The target was the Knr4/Smi1-like domain-containing protein from Pandoraea.

Target sequence: MANIDWTSYGIAQGESASEDAIAALEQRLGYPLPPAYVDLARFCNGASPEISEFRVADFATCISDFFEISTTPDLFTVLWYLRPQAMNLPSQFVPIARDPIGGMILLNYETIPPTVEFLDQATGKIHFVSSSFESFVTNWHE

Starting nanobody, numbered sequentially along the chain: QVQLQESGGGLVQAGGSLRLSCAASGSNIKNNVMGWYRQAPGKQREFVAISYRRLRRDAGSVKGRFTISRDNAKNTVYLQMNSLEPEDTAVYYCNVEIKRLNYWGQGTQVTVSA

Predicted structure:
């Protein structure tokens, strides 16, 4: 597994997601979370990277913040966005972050490991972004 | 506390240009998401342009005709609107997100005549 230097993306070490919260989320999903995503959550739960621009079809966007991994489904936690009343998405999609205008970064568990996809809030369309979370992060640029 | 004041709207003929300004007070806009949105009569508010860190992005509906910029020293964000079309007629709103809270200006009317 590649070692990702989160500080190179402008993420300072912060509060670690608890192991109980990570385990509870994996149990809820029925699938393992990508190892690089778990590593990020342990380094800084709810991170807001300074460098996270990526391409989506014919435009660019970035991460404003990741949702927190927590045992309580408060707003801006992964569990909150998994509630049926919060998002009307097929069950294979797991929202993990948002862009600056409310678009969502999703894990798509149609495959394992999941792909990374982007929900464009302006159009409602879901776009493929990357074959894995690790590839997604390593392609982030200024 | 946080207040946004838009200016620069008005009546313009198709093909013309306008520059909107949004002056912020009560908080520093540096390192915060700043955006422009618009709402035409009978329609929902729609995204127009956003500035966040190095990212500058406009909506497909404006097709590179609009450019967002900012002057952090003046705590101000701008929207340069070129090649205006009648369908750009709307109230334009400035927005900032600070610590996951959204603040909105009162809006400025842009009217594009044929």

Every structure and every effect on binding described here was predicted by computation, not measured.

## Positions 28 and 100

N28I+R100Y scored below the starting nanobody, which remained the reference. In the binder's CDR3, Arg100 had formed a salt bridge with target Asp65 and touched Phe76, but lay near the like charge of target Arg98. Tyrosine traded the bridge for hydrogen bonds to both charged residues and also reached target Leu75. Binder position 28, in CDR1, made no lasting contact either way. These contacts did not readily explain the decline.

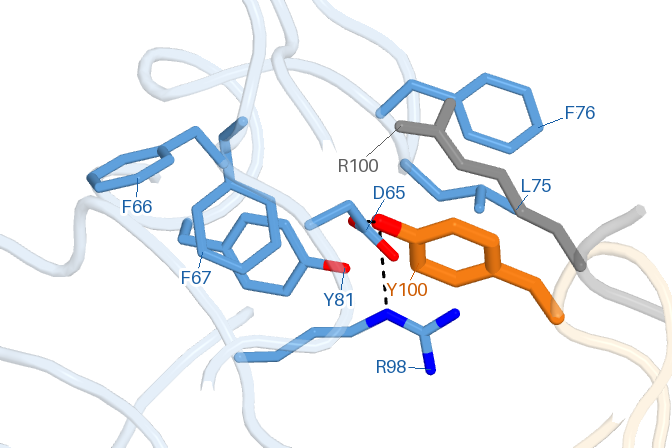
R100Y, with the old side chain in gray, the new one in orange and target residues including Asp65, Leu75, Phe76 and Arg98 in blue. These views use one predicted model apiece and draw its polar contacts as dashes; the discussion ignores those that don't recur across predictions.

## Two phenylalanines

L55F+R100F was predicted to bind more weakly than the reference. In CDR2, Phe55 kept leucine's contact with target Thr61 but exchanged Ala60 for Cys62 and Pro100. Binder Phe100 lay against target Leu75, Phe76 and Arg98 without engaging Asp65, while binder Arg57 lost its salt bridges to target Asp99 and Asp120. The added nonpolar contact may not have repaid the lost charge pairs.

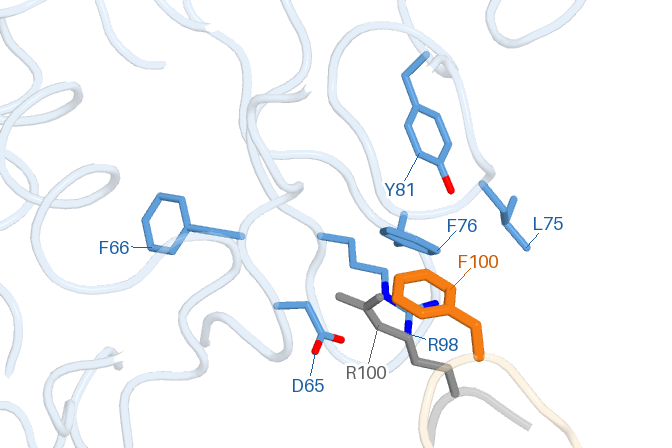
R100F beside target Asp65, Leu75, Phe76 and Arg98.

## Smaller side chains in CDR1

N31S+V33A outperformed the reference in silico and took its place. Binder Val33 had rested on target Pro100, which alanine only grazed, and position 31 had no persistent partner before or after. The contacts offered no clear reason for the gain.

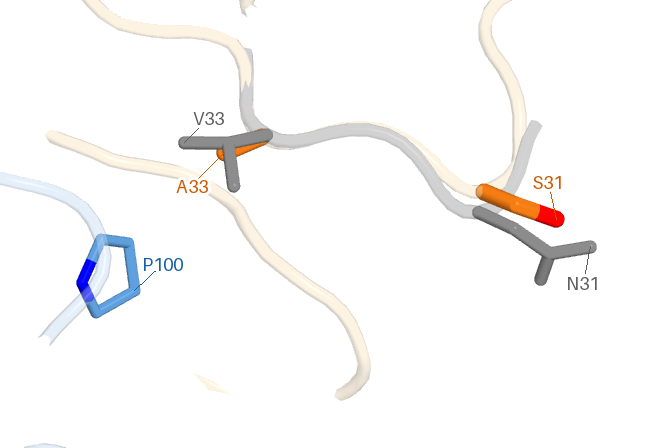
V33A and N31S with target Pro100.

## Two leucines in CDR2

Y52L+R53L was expected to reduce affinity sharply, and the variant could not be placed reliably on the target. In the reference, Tyr52 lay across target Cys62, Ser64 and Pro100, while Arg53 hydrogen-bonded to the backbone of target Pro49 and touched Glu50. Leucine offers neither a broad ring nor a side-chain donor, so the pair of changes plausibly removed an anchor.

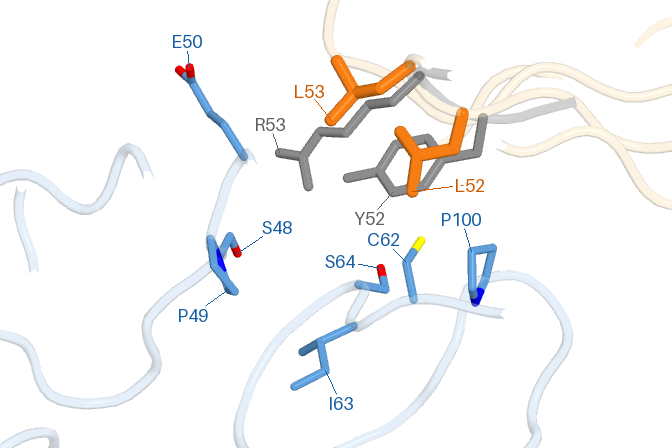
Y52L and R53L with target Pro49, Glu50, Cys62, Ser64 and Pro100.

## Arginines 53 and 100

R53T+R100Y scored far below the reference. The binder's short Thr53 lost the hydrogen bond to the backbone of target Pro49 and scarcely reached Glu50. Binder Tyr100 sat against target Asp65, Phe76 and Arg98 without the former salt bridge. Polar links were thus lost in both loops, and either loss could have mattered.

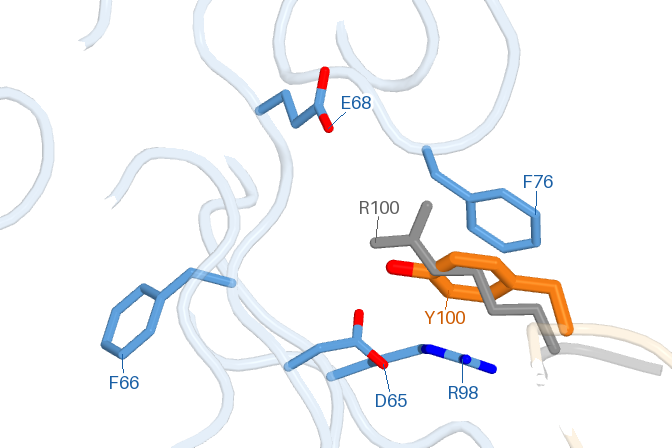
R100Y near target Asp65, Phe76 and Arg98.

## CDR2 changes with a lysine in CDR3

I50M+Y52N+R54G+R100K was expected to be a much weaker binder. Met50 added target Pro100 to isoleucine's contact with Ile101, but binder Asn52 retained only target Cys62, and Gly54 gave up a salt bridge to target Glu142. Binder Lys100, though still positive, touched target Asp65 without bridging to it. The hydrogen bond from binder Arg53 also moved along the target backbone, from Pro49 to Glu50. Losing the ring and the charge pairs probably outweighed the new packing.

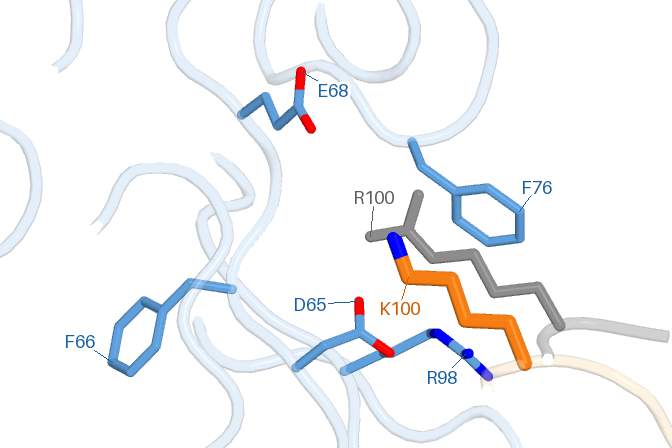
R100K near target Asp65, Phe76 and Arg98.

## Changes in all three loops

N28I+L55F+E97D+R100Y was predicted to bind more tightly and became the reference. Binder Asp97 kept the salt bridge to target Arg98 and, being shorter than glutamate, no longer lay close to the like charge of Asp65. Binder Tyr100 spread over target Asp65, Phe67, Leu75, Phe76 and Arg98, a partly aromatic patch suited to a ring.

In CDR2, Phe55 added target Glu53 to leucine's contacts with Ala60, Thr61 and Cys62. Binder Tyr52 gained a hydrogen bond to the backbone of target Ser64, Arg57 lost its bridge to target Asp99, and Ile28 had no steady partner. Every change except E97D had appeared in a lower-scoring variant, so Asp97 or the combination may have made the difference, but neither was isolated.

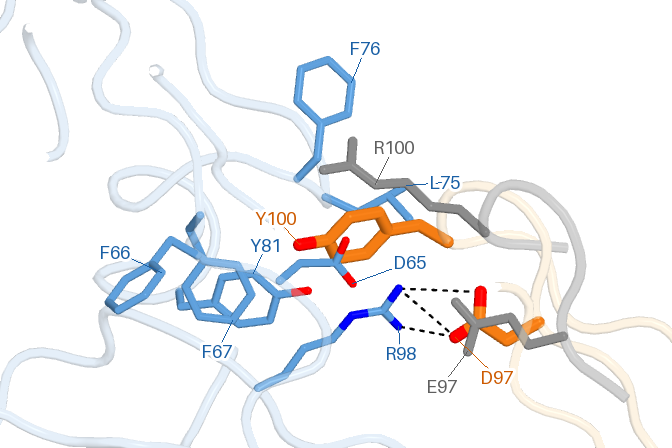
R100Y and E97D among target Asp65, Phe67, Leu75, Phe76 and Arg98.

## Moving a ring within CDR2

I50F+Y52L underperformed the new reference in silico. Binder Phe50 reached target Pro100 as well as Ile101. Leu52 preserved the packing against target Cys62, Ser64 and Pro100, but lacked tyrosine's hydrogen bonds to target Ser48 and the Ser64 backbone. This suggested that the hydroxyl mattered, although the bulkier residue at 50 may also have carried a cost.

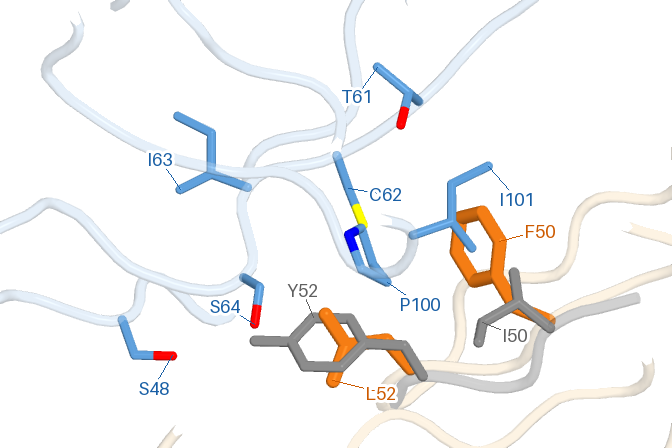
Y52L and I50F with target Ser48, Cys62, Ser64, Pro100 and Ile101.

## Branched side chains at 55 and 57

With F55T+R57I, the nanobody was predicted to bind far more weakly. Its Phe55 had covered target Glu53, Ala60, Thr61 and Cys62, of which threonine reached only Cys62. At binder position 57, isoleucine met target Thr61 and Pro100 in place of Phe59 and Ile101. The shorter side chains apparently left much of the target strand from Phe59 to Thr61 uncovered.

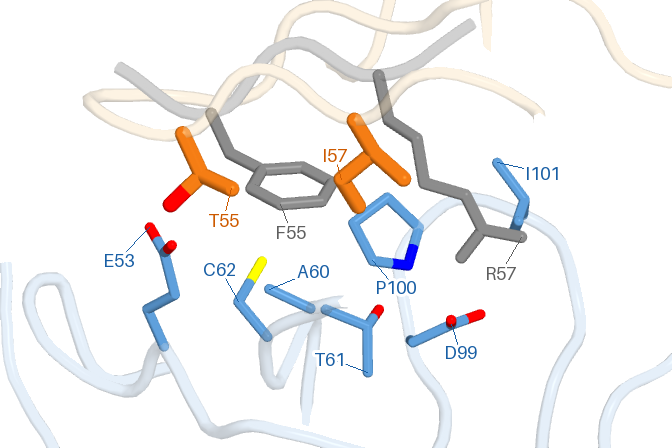
F55T and R57I with target Glu53, Ala60, Thr61, Cys62, Pro100 and Ile101.

## Larger rings and neutral amides

A33F+R53N+F55W+D97N scored far below the reference, and no dependable model of its complex emerged. Binder Arg53 had been hydrogen-bonding to target Ser48, and Asp97 pairing with target Arg98. The amides may have weakened these links, while the larger rings may have crowded target Pro100 and the stretch around Thr61.

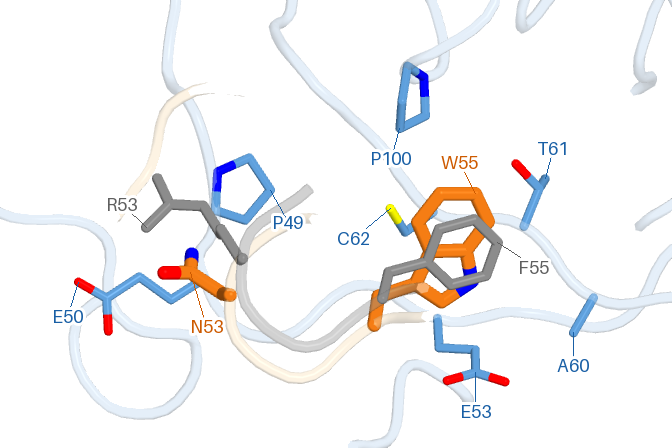
F55W and R53N with target Pro49, Glu50, Glu53, Thr61 and Cys62.

## CDR2 changes with a proline in CDR3

Y52N+R53Y+R57E+Y100P was expected to reduce affinity greatly. Its placement was too uncertain to assign new contacts. The changes replaced both binder side chains that hydrogen-bonded to target Ser48, reversed the charge beside target Phe59 and Ile101, and removed the ring facing target Phe76. Proline could also have distorted CDR3.

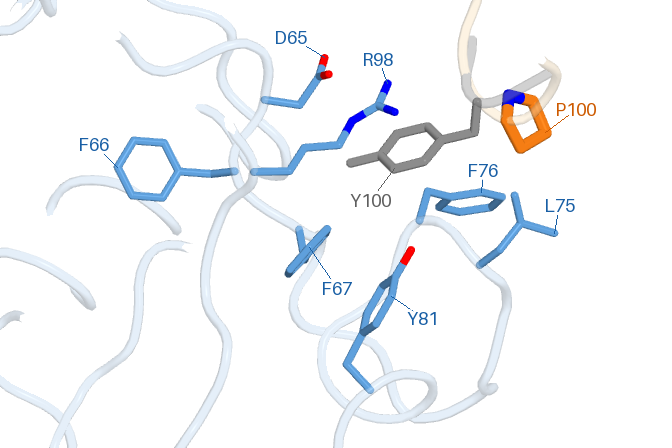
Y100P, laid onto the reference pose, with target Asp65, Phe67, Leu75, Phe76 and Arg98.

## Larger rings and acidic side chains

In silico, A33Y+Y52W+R54E+Y100D underperformed by a wide margin, and its binding geometry remained unresolved. In the reference arrangement, binder Glu54 would have faced target Glu142, and binder Asp100 target Asp65. Charge repulsion was therefore a plausible cause, as was crowding of target Pro100 by the larger residues at 33 and 52.

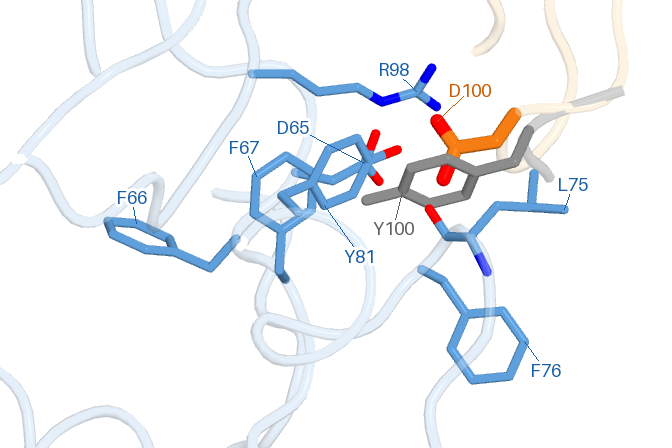
Y100D, superimposed on the reference pose, with target Asp65, Phe76 and Arg98.

## Positions 29 and 30

I29S+K30R was expected to enhance affinity and was carried forward as the reference. Neither CDR1 position had engaged the target steadily, but Arg30 now formed a salt bridge with target Glu50. Binder Arg53 also went from simply touching that glutamate to bridging with it. The charge pairing was the likeliest explanation, though Ser29, still without a partner, might have influenced the loop's shape.

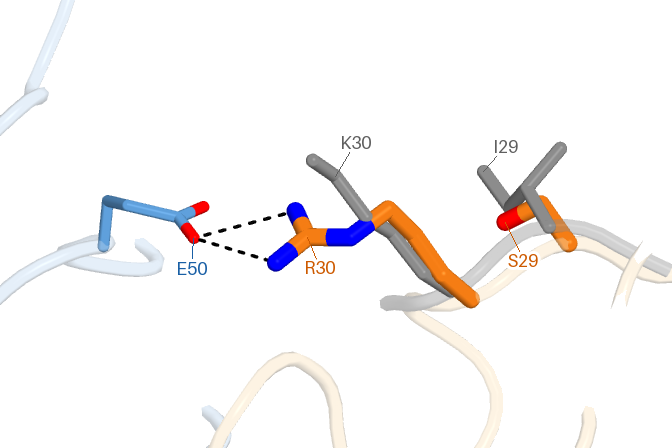
K30R and I29S with target Glu50.

## Related side chains and a proline in CDR1

A33P+R57K+Y100F+N102Q scored about level with the reference, which was retained. Binder Pro33 still met target Pro100, Lys57 kept target Ile101 but lost Phe59, and binder Gln102 just brushed target Arg98. Phe100 reproduced the tyrosine's contacts, suggesting that the ring mattered more there than the hydroxyl. Binder Tyr52 and Arg53 lost their hydrogen bonds to the side chain of target Ser48, with no evident net cost.

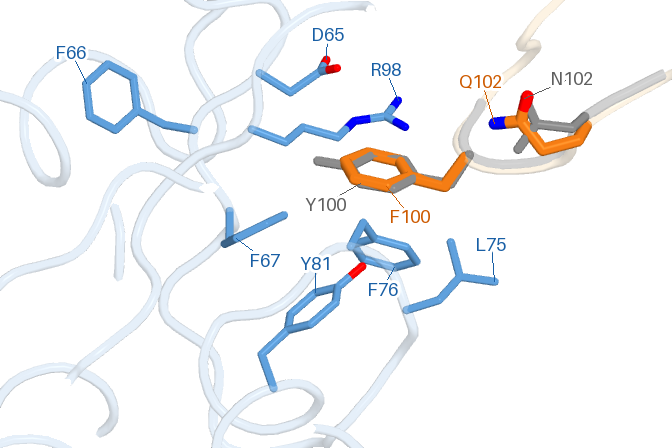
Y100F and N102Q beside target Asp65, Phe67, Leu75, Phe76 and Arg98.

## Nonpolar residues at 53 and 99

R53L+K99I was expected to be a weaker binder than the reference. Leu53 still touched target Glu50, but lost the salt bridge and the hydrogen bonds to target Ser48 and Pro49. Binder Ile99 gave up lysine's faint contact with target Leu75. Elsewhere in the binder, Ala33 left target Pro100 and Tyr52 lost its bond to target Ser48, while Tyr100 gained one to target Asp65. Loss of the arginine's polar network probably dominated.

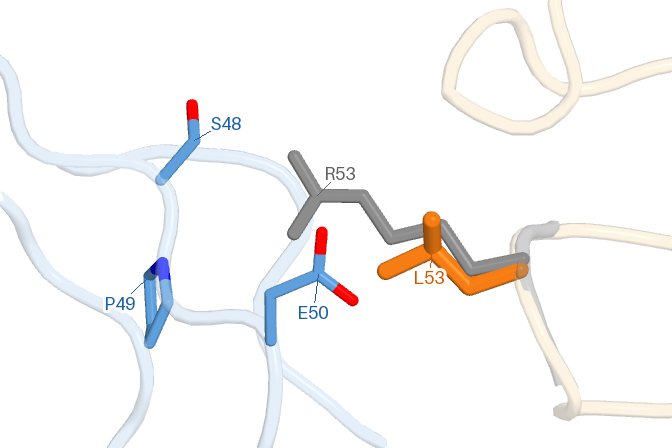
R53L with target Ser48, Pro49 and Glu50.

## The resulting design and the target's preferences

The best design carried N28I+I29S+K30R+N31S+V33A+L55F+E97D+R100Y. It was predicted to bind far more tightly than the starting nanobody, with a confidently modelled interface.

Final sequence: QVQLQESGGGLVQAGGSLRLSCAASGSISRSNAMGWYRQAPGKQREFVAISYRRFRRDAGSVKGRFTISRDNAKNTVYLQMNSLEPEDTAVYYCNVDIKYLNYWGQGTQVTVSA

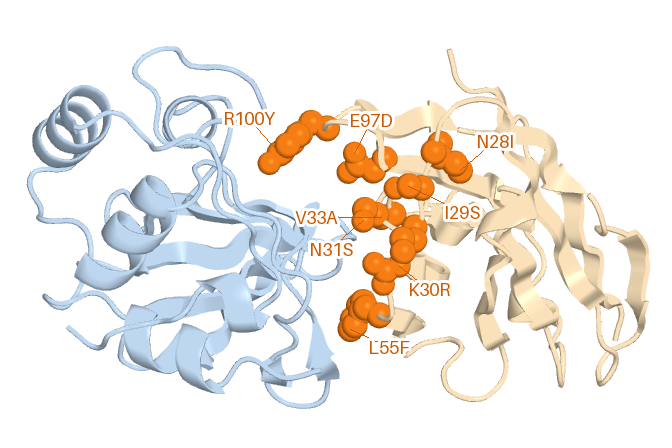
The final complex, with the target in pale blue, the binder in pale orange and the side chains that differ from the start as orange spheres.

The predictions favored a binder anchored by CDR2, with tyrosine at 52 to pack and hydrogen-bond around target Ser64, and arginine at 53 to hold the target loop from Ser48 to Glu50. Every variant replacing either fared worse, though always alongside other changes. The preferred design added arginine at 30 facing target Glu50 and phenylalanine at 55 over target Ala60 to Cys62. It also kept a long basic side chain at 57, which joined binder Phe47 and Ile50 around target Ile101.

In CDR3, the predictions favored a short acid at 97 for target Arg98, together with tyrosine or phenylalanine at 100 for target Phe67, Leu75 and Phe76. Variants with a ring at 100 and glutamate still at 97 all scored lower. Other features to avoid, judging only from combined changes, were bulky rings at 33, short branched side chains at 55 and 57, acids at 54, 57 or 100, and proline at 100.